# Fitting a minibinder to a greasy patch with charged edges

This site on a Streptomyces nucleic acid-binding protein posed a mixed chemical problem: a binder had to cover exposed hydrophobic side chains while accommodating the acidic and basic residues beside them. All structures and binding changes here were computed, not measured.

The target, possibly one domain of the protein: MAASYDFPQALIDAQDELAQVRAELQALYQKVPWSAEPLDAWETHENAWRKSSRPASPGWDPEDAAEIARLRARELELAKLIVSHAFWSGLAPADVPAARDALKHHHEQPDS

The starting 63-residue minibinder: SERLKRFIELYELFLMLYKMPVEYEKNPGEHAEAIATINKILIMWVTSDDDEHILAIVKKFLQ

In silico complex, binder last:
């Protein structure tokens, strides 16, 4: 179905910012160490019959941790704004999944 | 389809639960898991194409 939906600009802007926030979060998660807390490495566990190990983590830089927290809060705020928008209540329930998909991919449309 | 109708029904129920955060905020420690699950479902709704996964999570939340 090649339906076109007349999304309010505020809804389009919110979806675009959400995609940008998620891309920034992904980049930060790939930058920061595997554990947010500083942890020492170890290779042998006290349980000698099982081998276990983990690498050291220096913990997250506090500025990166604060930025991740800020972006996660914004991500949730944008998701709430999108879900609660009056646009959805104006659609037939059967059209909501298709409209949601069109909004998430609106920048991929041929006539953009 | 039957799955689409059920998804829309669960979505409408989710919006009702989302509109009731005041009650959860009165006792956030008691509702922390429910709040976290609702927030996860909400983010998945706006970002994921996997409707079946979303429905499975919503069904577990409602049990």
């Amino acid at each position: 179905m090649a339906a076109s939906y007349d999304f309010p600009q505020a809804l389009i802007d919110a979806q675009d910012e959400l995609a940008q926030v998620r891309a920034e979060l992904q980049a930060l998660y790939q930058k920061v160490p595997w554990s947010a807390e500083p942890l020492d490495a170890w290779e042998t566990h006290e349980n000698a019959w099982r081998k276990s190990s983990r690498p050291a983590s220096p913990g997250w830089d506090p500025e990166d941790a604060a930025e991740i927290a800020r972006l996660r809060a914004r991500e949730l705020e944008l998701a709430k704004l999108i879900v609660s928008h009056a646009f959805w209540s104006g659609l037939a329930p059967a059209d909501v999944p298709a409209a949601r998909d069109a909004l998430k991919h609106h920048h991929e449309q041929p006539d953009s | 389809s039957e799955r689409l109708k059920r998804f829309i029904e669960l979505y409408e129920l989710f919006l009702m639960l989302y509109k009731m955060p005041v009650e959860y905020e009165k006792n956030p420690g008691e509702h922390a898991e429910a709040i976290a699950t609702i927030n996860k479902i909400l983010i998945m709704w706006v970002t994921s194409d996997d409707d079946e996964h979303i429905l499975a999570i919503v069904k577990k939340f409602l049990q």

Each candidate was made from the current lead, initially this starting design, and compared with it. Swaps always refer to the binder.

## Helix 2 and its neighbours on helix 1

N39Q/W45Y/V46A changed binder residues that lay against target Leu76 (Asn39), Val83, Trp88 and Arg100 (Trp45), and Leu18, Ala79 and Ile82 (Val46). Computed binding went down. No reliable pose emerged, though shrinking two hydrophobic side chains may have cost packing.

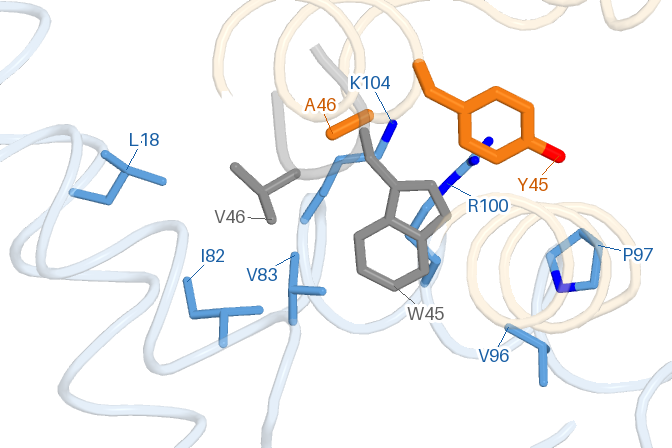
V46A/W45Y overlaid on the lead's pose, with old side chains gray, new ones orange, and target residues including Leu18, Ile82 and Arg100 blue. Here and below, any dashes link polar atoms that lie close in one sampled model; the discussion ignores those that don't recur across predictions.

I8V/N39Q/W45Y repeated two of those swaps and shortened binder Ile8, which rested on target Pro93. Again computed binding fell. The model could not place the binder confidently, leaving the cause open.

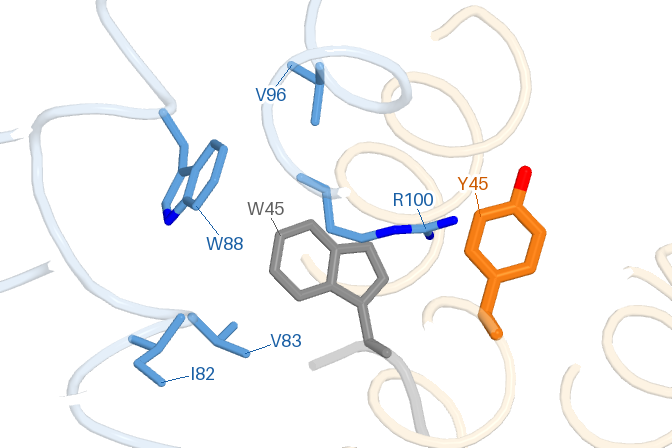
W45Y overlaid on the lead's pose near target Val83, Trp88 and Arg100.

I8V alone removed one carbon from the side chain touching target Pro93. Computed binding held level, and the swap was not kept. Valine only grazed the proline, suggesting that this contact contributed little.

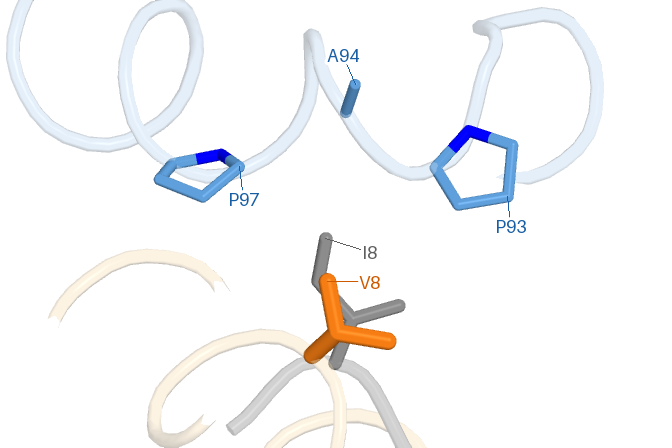
I8V beside target Pro93, Ala94 and Pro97.

I8F/I43Y put aromatic rings where binder isoleucines met target Pro93 (Ile8) and Glu75 and Leu76 (Ile43). The pair lowered computed binding. Crowding was plausible, but there was no dependable pose to check.

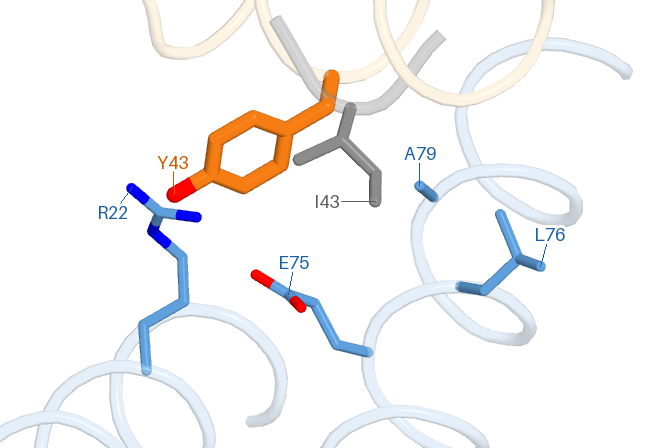
I43Y overlaid on the lead's pose near target Glu75 and Leu76.

Y11F/N39L removed polar groups from binder Tyr11, which brushed target Val83, Trp88 and Val96, and from Asn39, on target Leu76. Computed binding dropped. With the placement uncertain, contacts offered no explanation.

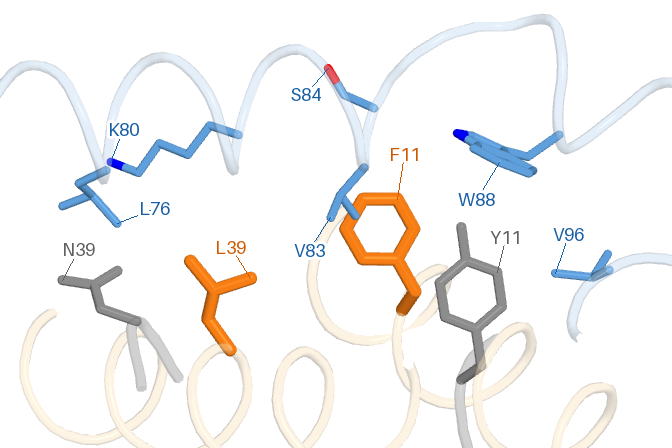
Y11F/N39L overlaid on the lead's pose near target Leu76, Val83 and Trp88.

## The end of helix 2 and the loop

I8V/T47M/S48Q combined the trim beside target Pro93 with swaps at binder Thr47, which touched target Leu18 and Arg22, and Ser48, whose backbone hydrogen-bonded to target Lys104. Computed binding went down. The pose was unreliable, so a poor fit of the longer side chains was only a guess.

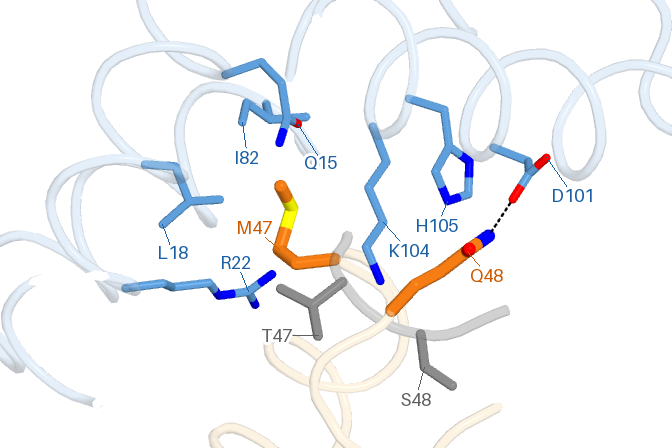
T47M/S48Q near target Leu18, Arg22 and Lys104.

L15Q/N39Q/T47S altered the binder's contacts with target Val83, Leu76, and the Leu18 and Arg22 pair, respectively. Computed binding stayed about the same, and the lead stood. Binder Gln15 found no steady partner, Gln39 kept target Leu76, and Ser47 kept only target Arg22, so the lost packing may have been minor.

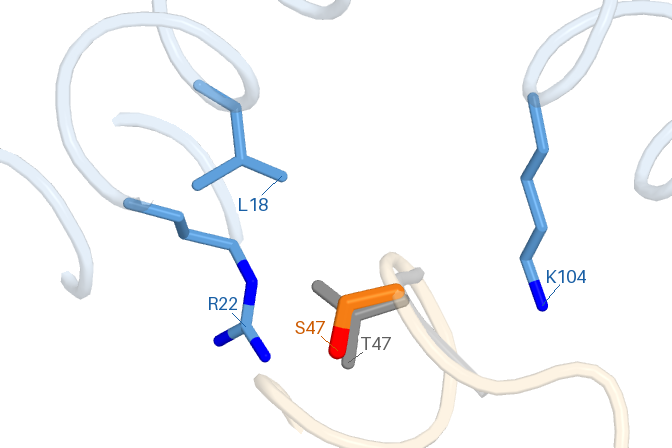
T47S beside target Leu18 and Arg22.

N39L/D49Q replaced binder Asn39, on target Leu76, and Asp49, which formed a salt bridge with target Lys104 and a hydrogen bond with His105 while close to the like-charged Asp101. The result was lower computed binding and no trustworthy pose. Losing the bridge may have outweighed any relief from repulsion, although Leu39 had now appeared in two losing candidates.

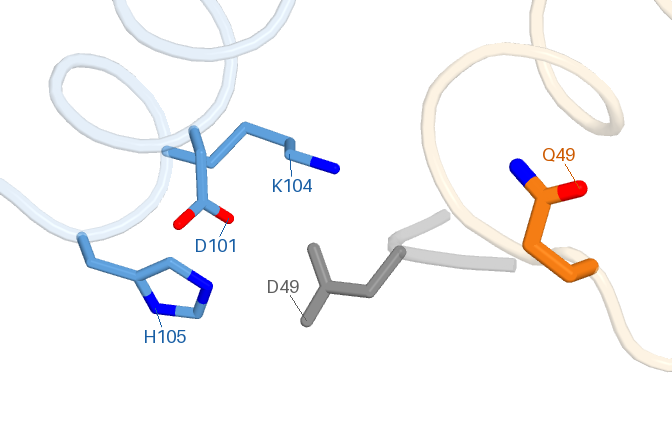
D49Q overlaid on the lead's pose near target Asp101, Lys104 and His105.

## Around target Pro97 and Arg100

F7W/S48Q enlarged binder Phe7, which lay on target Pro97, and replaced Ser48, the backbone partner of target Lys104. Computed binding barely moved, and neither swap was kept. The geometry was too uncertain to interpret.

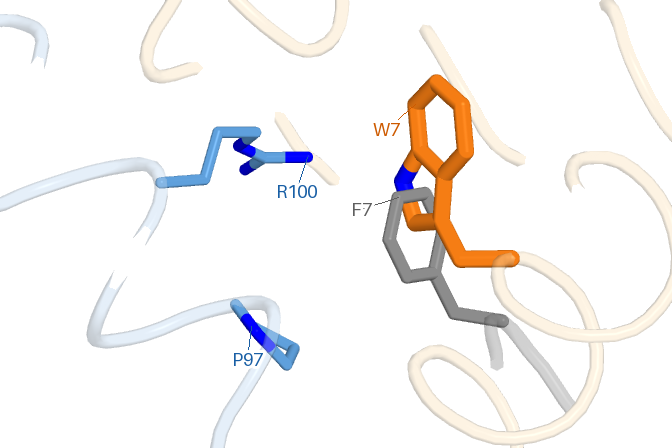
F7W overlaid on the lead's pose near target Pro97 and Arg100.

F7R/W45Y exchanged that same phenylalanine and the binder tryptophan covering target Val83, Trp88 and Arg100. Computed binding rose sharply, making this the current lead. Binder Arg7 still lay on target Pro97, hydrogen-bonded to its backbone and formed a salt bridge with Asp101, despite the nearby positive Arg100. Binder Tyr45 leaned on target Arg100 and used its own backbone to hydrogen-bond to Arg100 and Lys104.

Elsewhere, binder Tyr18 lost target Lys80, and binder Asp49 lost its salt bridge. The new polar contacts probably outweighed those losses. W45Y had appeared in two losing candidates, which pointed toward arginine, but neither swap was tested alone.

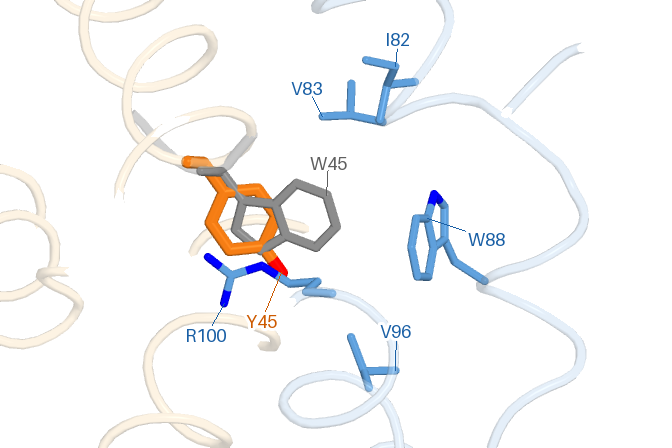
W45Y near target Val83, Trp88 and Arg100.

On this new lead, R7L/T47L put leucines in place of binder Arg7, the partner of target Pro97 and Asp101, and Thr47, against target Leu18 and Arg22. Computed binding fell steeply. Both leucines preserved the packing, but position 7 lost its hydrogen bond and salt bridge. That was the likeliest cause, though T47L could have contributed.

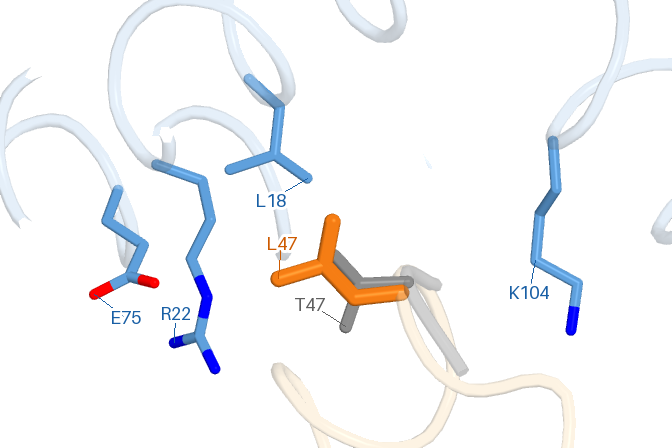
T47L beside target Leu18 and Arg22.

L4P/I8L/Y11G changed the binder residues covering target Pro97 (Leu4), Pro93 and Ala94 (Ile8), and Pro93 and Val96 (Tyr11). A large drop in computed binding followed. Pro4 and Leu8 made no lasting contact, and Gly11 only skimmed target Pro93 and Pro97. Binder Arg7 also lost its salt bridge, and Leu42 left target Ala79. Proline and glycine both tend to destabilize helices, so helix 1 may have loosened.

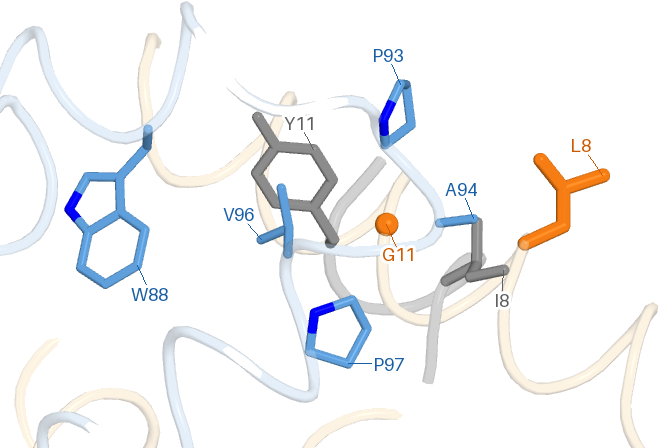
I8L/Y11G near target Pro93, Ala94 and Val96.

Y45I/D49Q replaced binder Tyr45, which engaged target Arg100 and Lys104, and Asp49, hydrogen-bonded to target His105 near Asp101. Computed binding went far down. No pose was credible, but a beta-branched isoleucine may have filled the aromatic ring's space poorly.

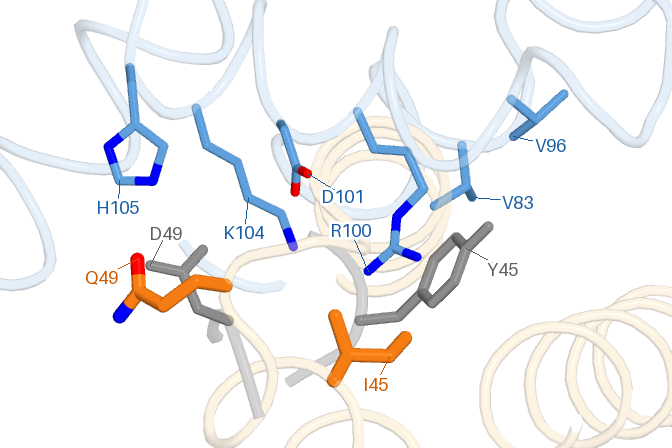
Y45I/D49Q overlaid on the lead's pose near target Arg100, Lys104 and His105.

R7N/Y45E/D51W changed the binder's partners for target Pro97 and Asp101 (Arg7) and for Arg100 and Lys104 (Tyr45), plus Asp51, salt-bridged to target Arg100. Computed binding plunged. The binder could not be placed reliably, and removing two salt-bridging residues and a ring together was a plausible reason.

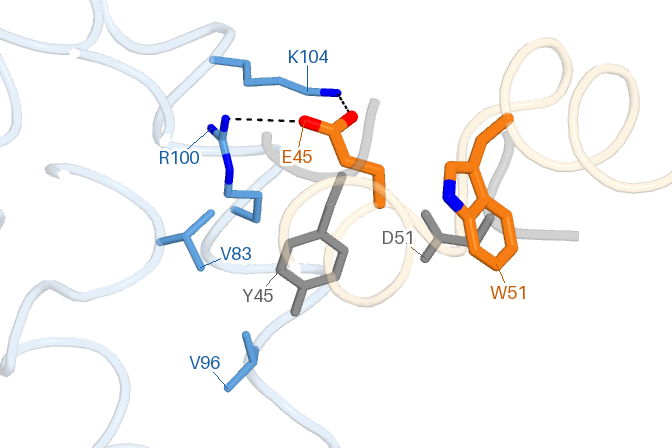
Y45E/D51W near target Arg100 and Lys104.

## Along the target surface from Glu75 to Trp88

N39Q/V46P altered binder Asn39, on target Leu76, and Val46, which nestled among target Leu18, Ala79 and Ile82 while its backbone hydrogen-bonded to target Gln15. Computed binding dropped heavily, with no dependable pose. Since Gln39 had appeared in a neutral candidate, proline distorting helix 2 was the stronger suspect.

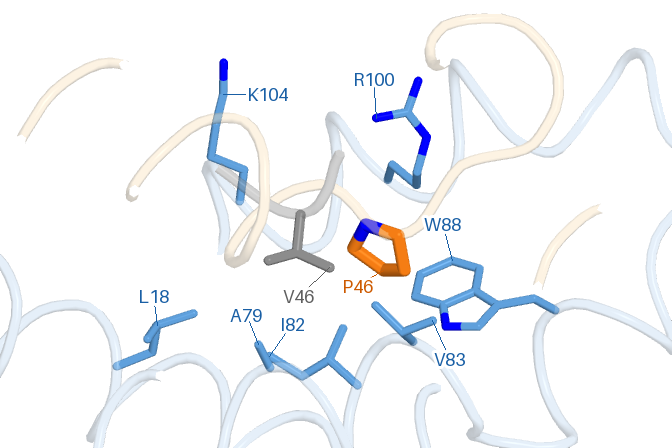
V46P among target Leu18, Ala79 and Ile82.

F14V shrank a binder phenylalanine that rested against target Val83. Computed binding went up by a large margin, and this became the current lead. Valine kept that contact. Binder Tyr11 traded target Pro93 for Trp88, binder Tyr18 regained target Lys80, and binder Leu42 lost target Ala79. The gain belonged to this single swap, perhaps because the smaller side chain let helix 1 settle more comfortably.

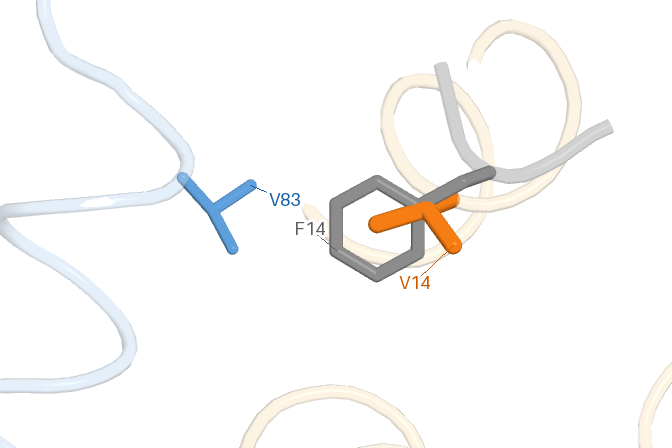
F14V beside target Val83.

I43K/D49E put a charge at binder Ile43, against target Glu75 and Leu76, and lengthened Asp49, the partner of target His105. Computed binding sank sharply, and the pose was uncertain. Any attraction between lysine and target Glu75 may have failed to repay the loss of isoleucine's packing.

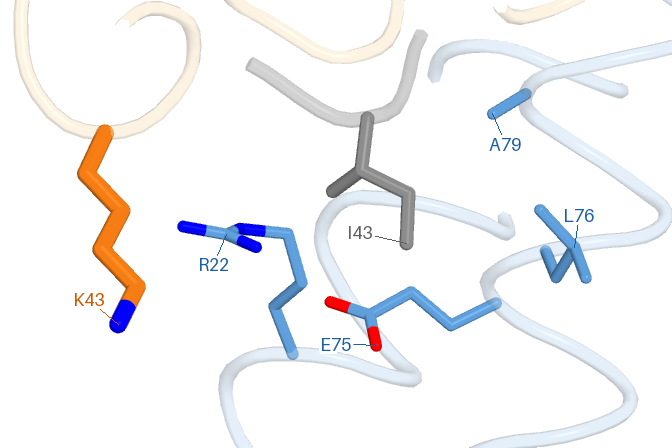
I43K overlaid on the lead's pose near target Arg22, Glu75 and Leu76.

Y11R/L15Q/P21N changed binder Tyr11, on target Trp88 and Val96, Leu15, just reaching target Val83, and Pro21, which had no steady contact. Computed binding went up, and all three swaps were kept. Binder Arg11 retained the packing and hydrogen-bonded to the backbone of target Trp88, binder Gln15 bonded to the backbone of target Val83, and Asn21 brushed target Lys80.

Salt bridges formed from binder Glu25 and Asp51 to target Lys80 and Arg100, respectively. Against that, binder Arg7 sat near the like-charged target Arg100, and binder Val14 and Leu42 lost target Val83 and Lys80, respectively. The added polar contacts probably tipped the balance, though no swap was isolated.

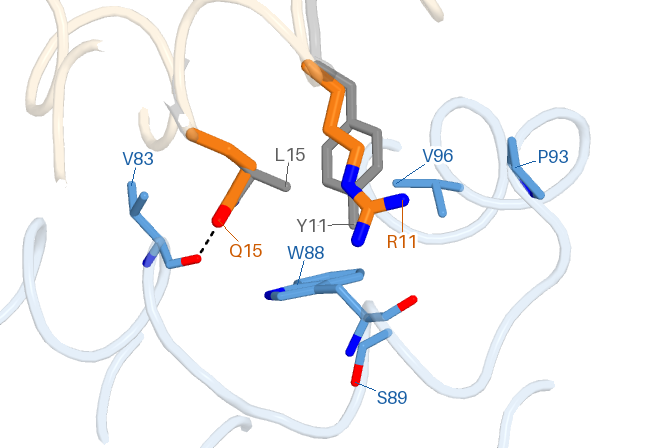
Y11R/L15Q near target Val83, Trp88 and Val96.

## The whole interface

The best design carried F7R/Y11R/F14V/L15Q/P21N/W45Y, with a confidently modelled interface and computed binding far above the start.

Its sequence: SERLKRRIELRELVQMLYKMNVEYEKNPGEHAEAIATINKILIMYVTSDDDEHILAIVKKFLQ

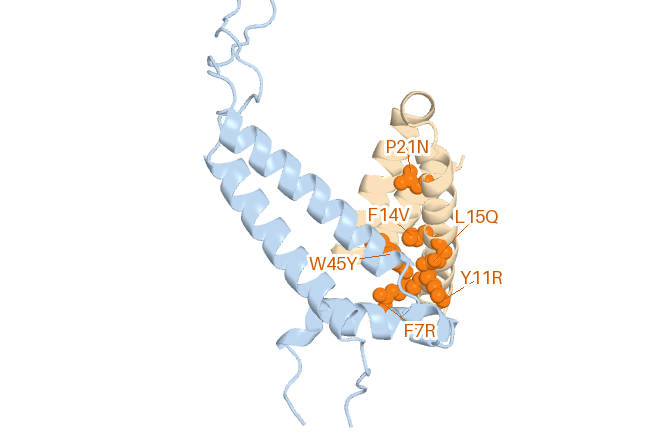
The final complex, with the target pale blue, the binder pale orange and side chains differing from the start as orange spheres.

The predictions favored a compact hydrophobic centre, with binder Leu42, Ile43 and Val46 covering target Leu18, Leu76, Ala79, Ile82 and Val83, and valine over phenylalanine at binder position 14. On helix 1 they favored long polar side chains: Arg7 to cover target Pro97 and pair with Asp101, and binder Arg11 and Gln15 to reach the target's backbone. The best model also set binder Tyr45 and Asp51 against target Arg100, binder Asp49 against target His105, and binder Glu25 against target Lys80.

The predictions disfavored candidates that put proline or glycine into the contacting helices, replaced Ile43 with a ring or a charge, changed Asp49, or gave up Arg7 or Tyr45. Those swaps all came in combinations, so each warning was an inference.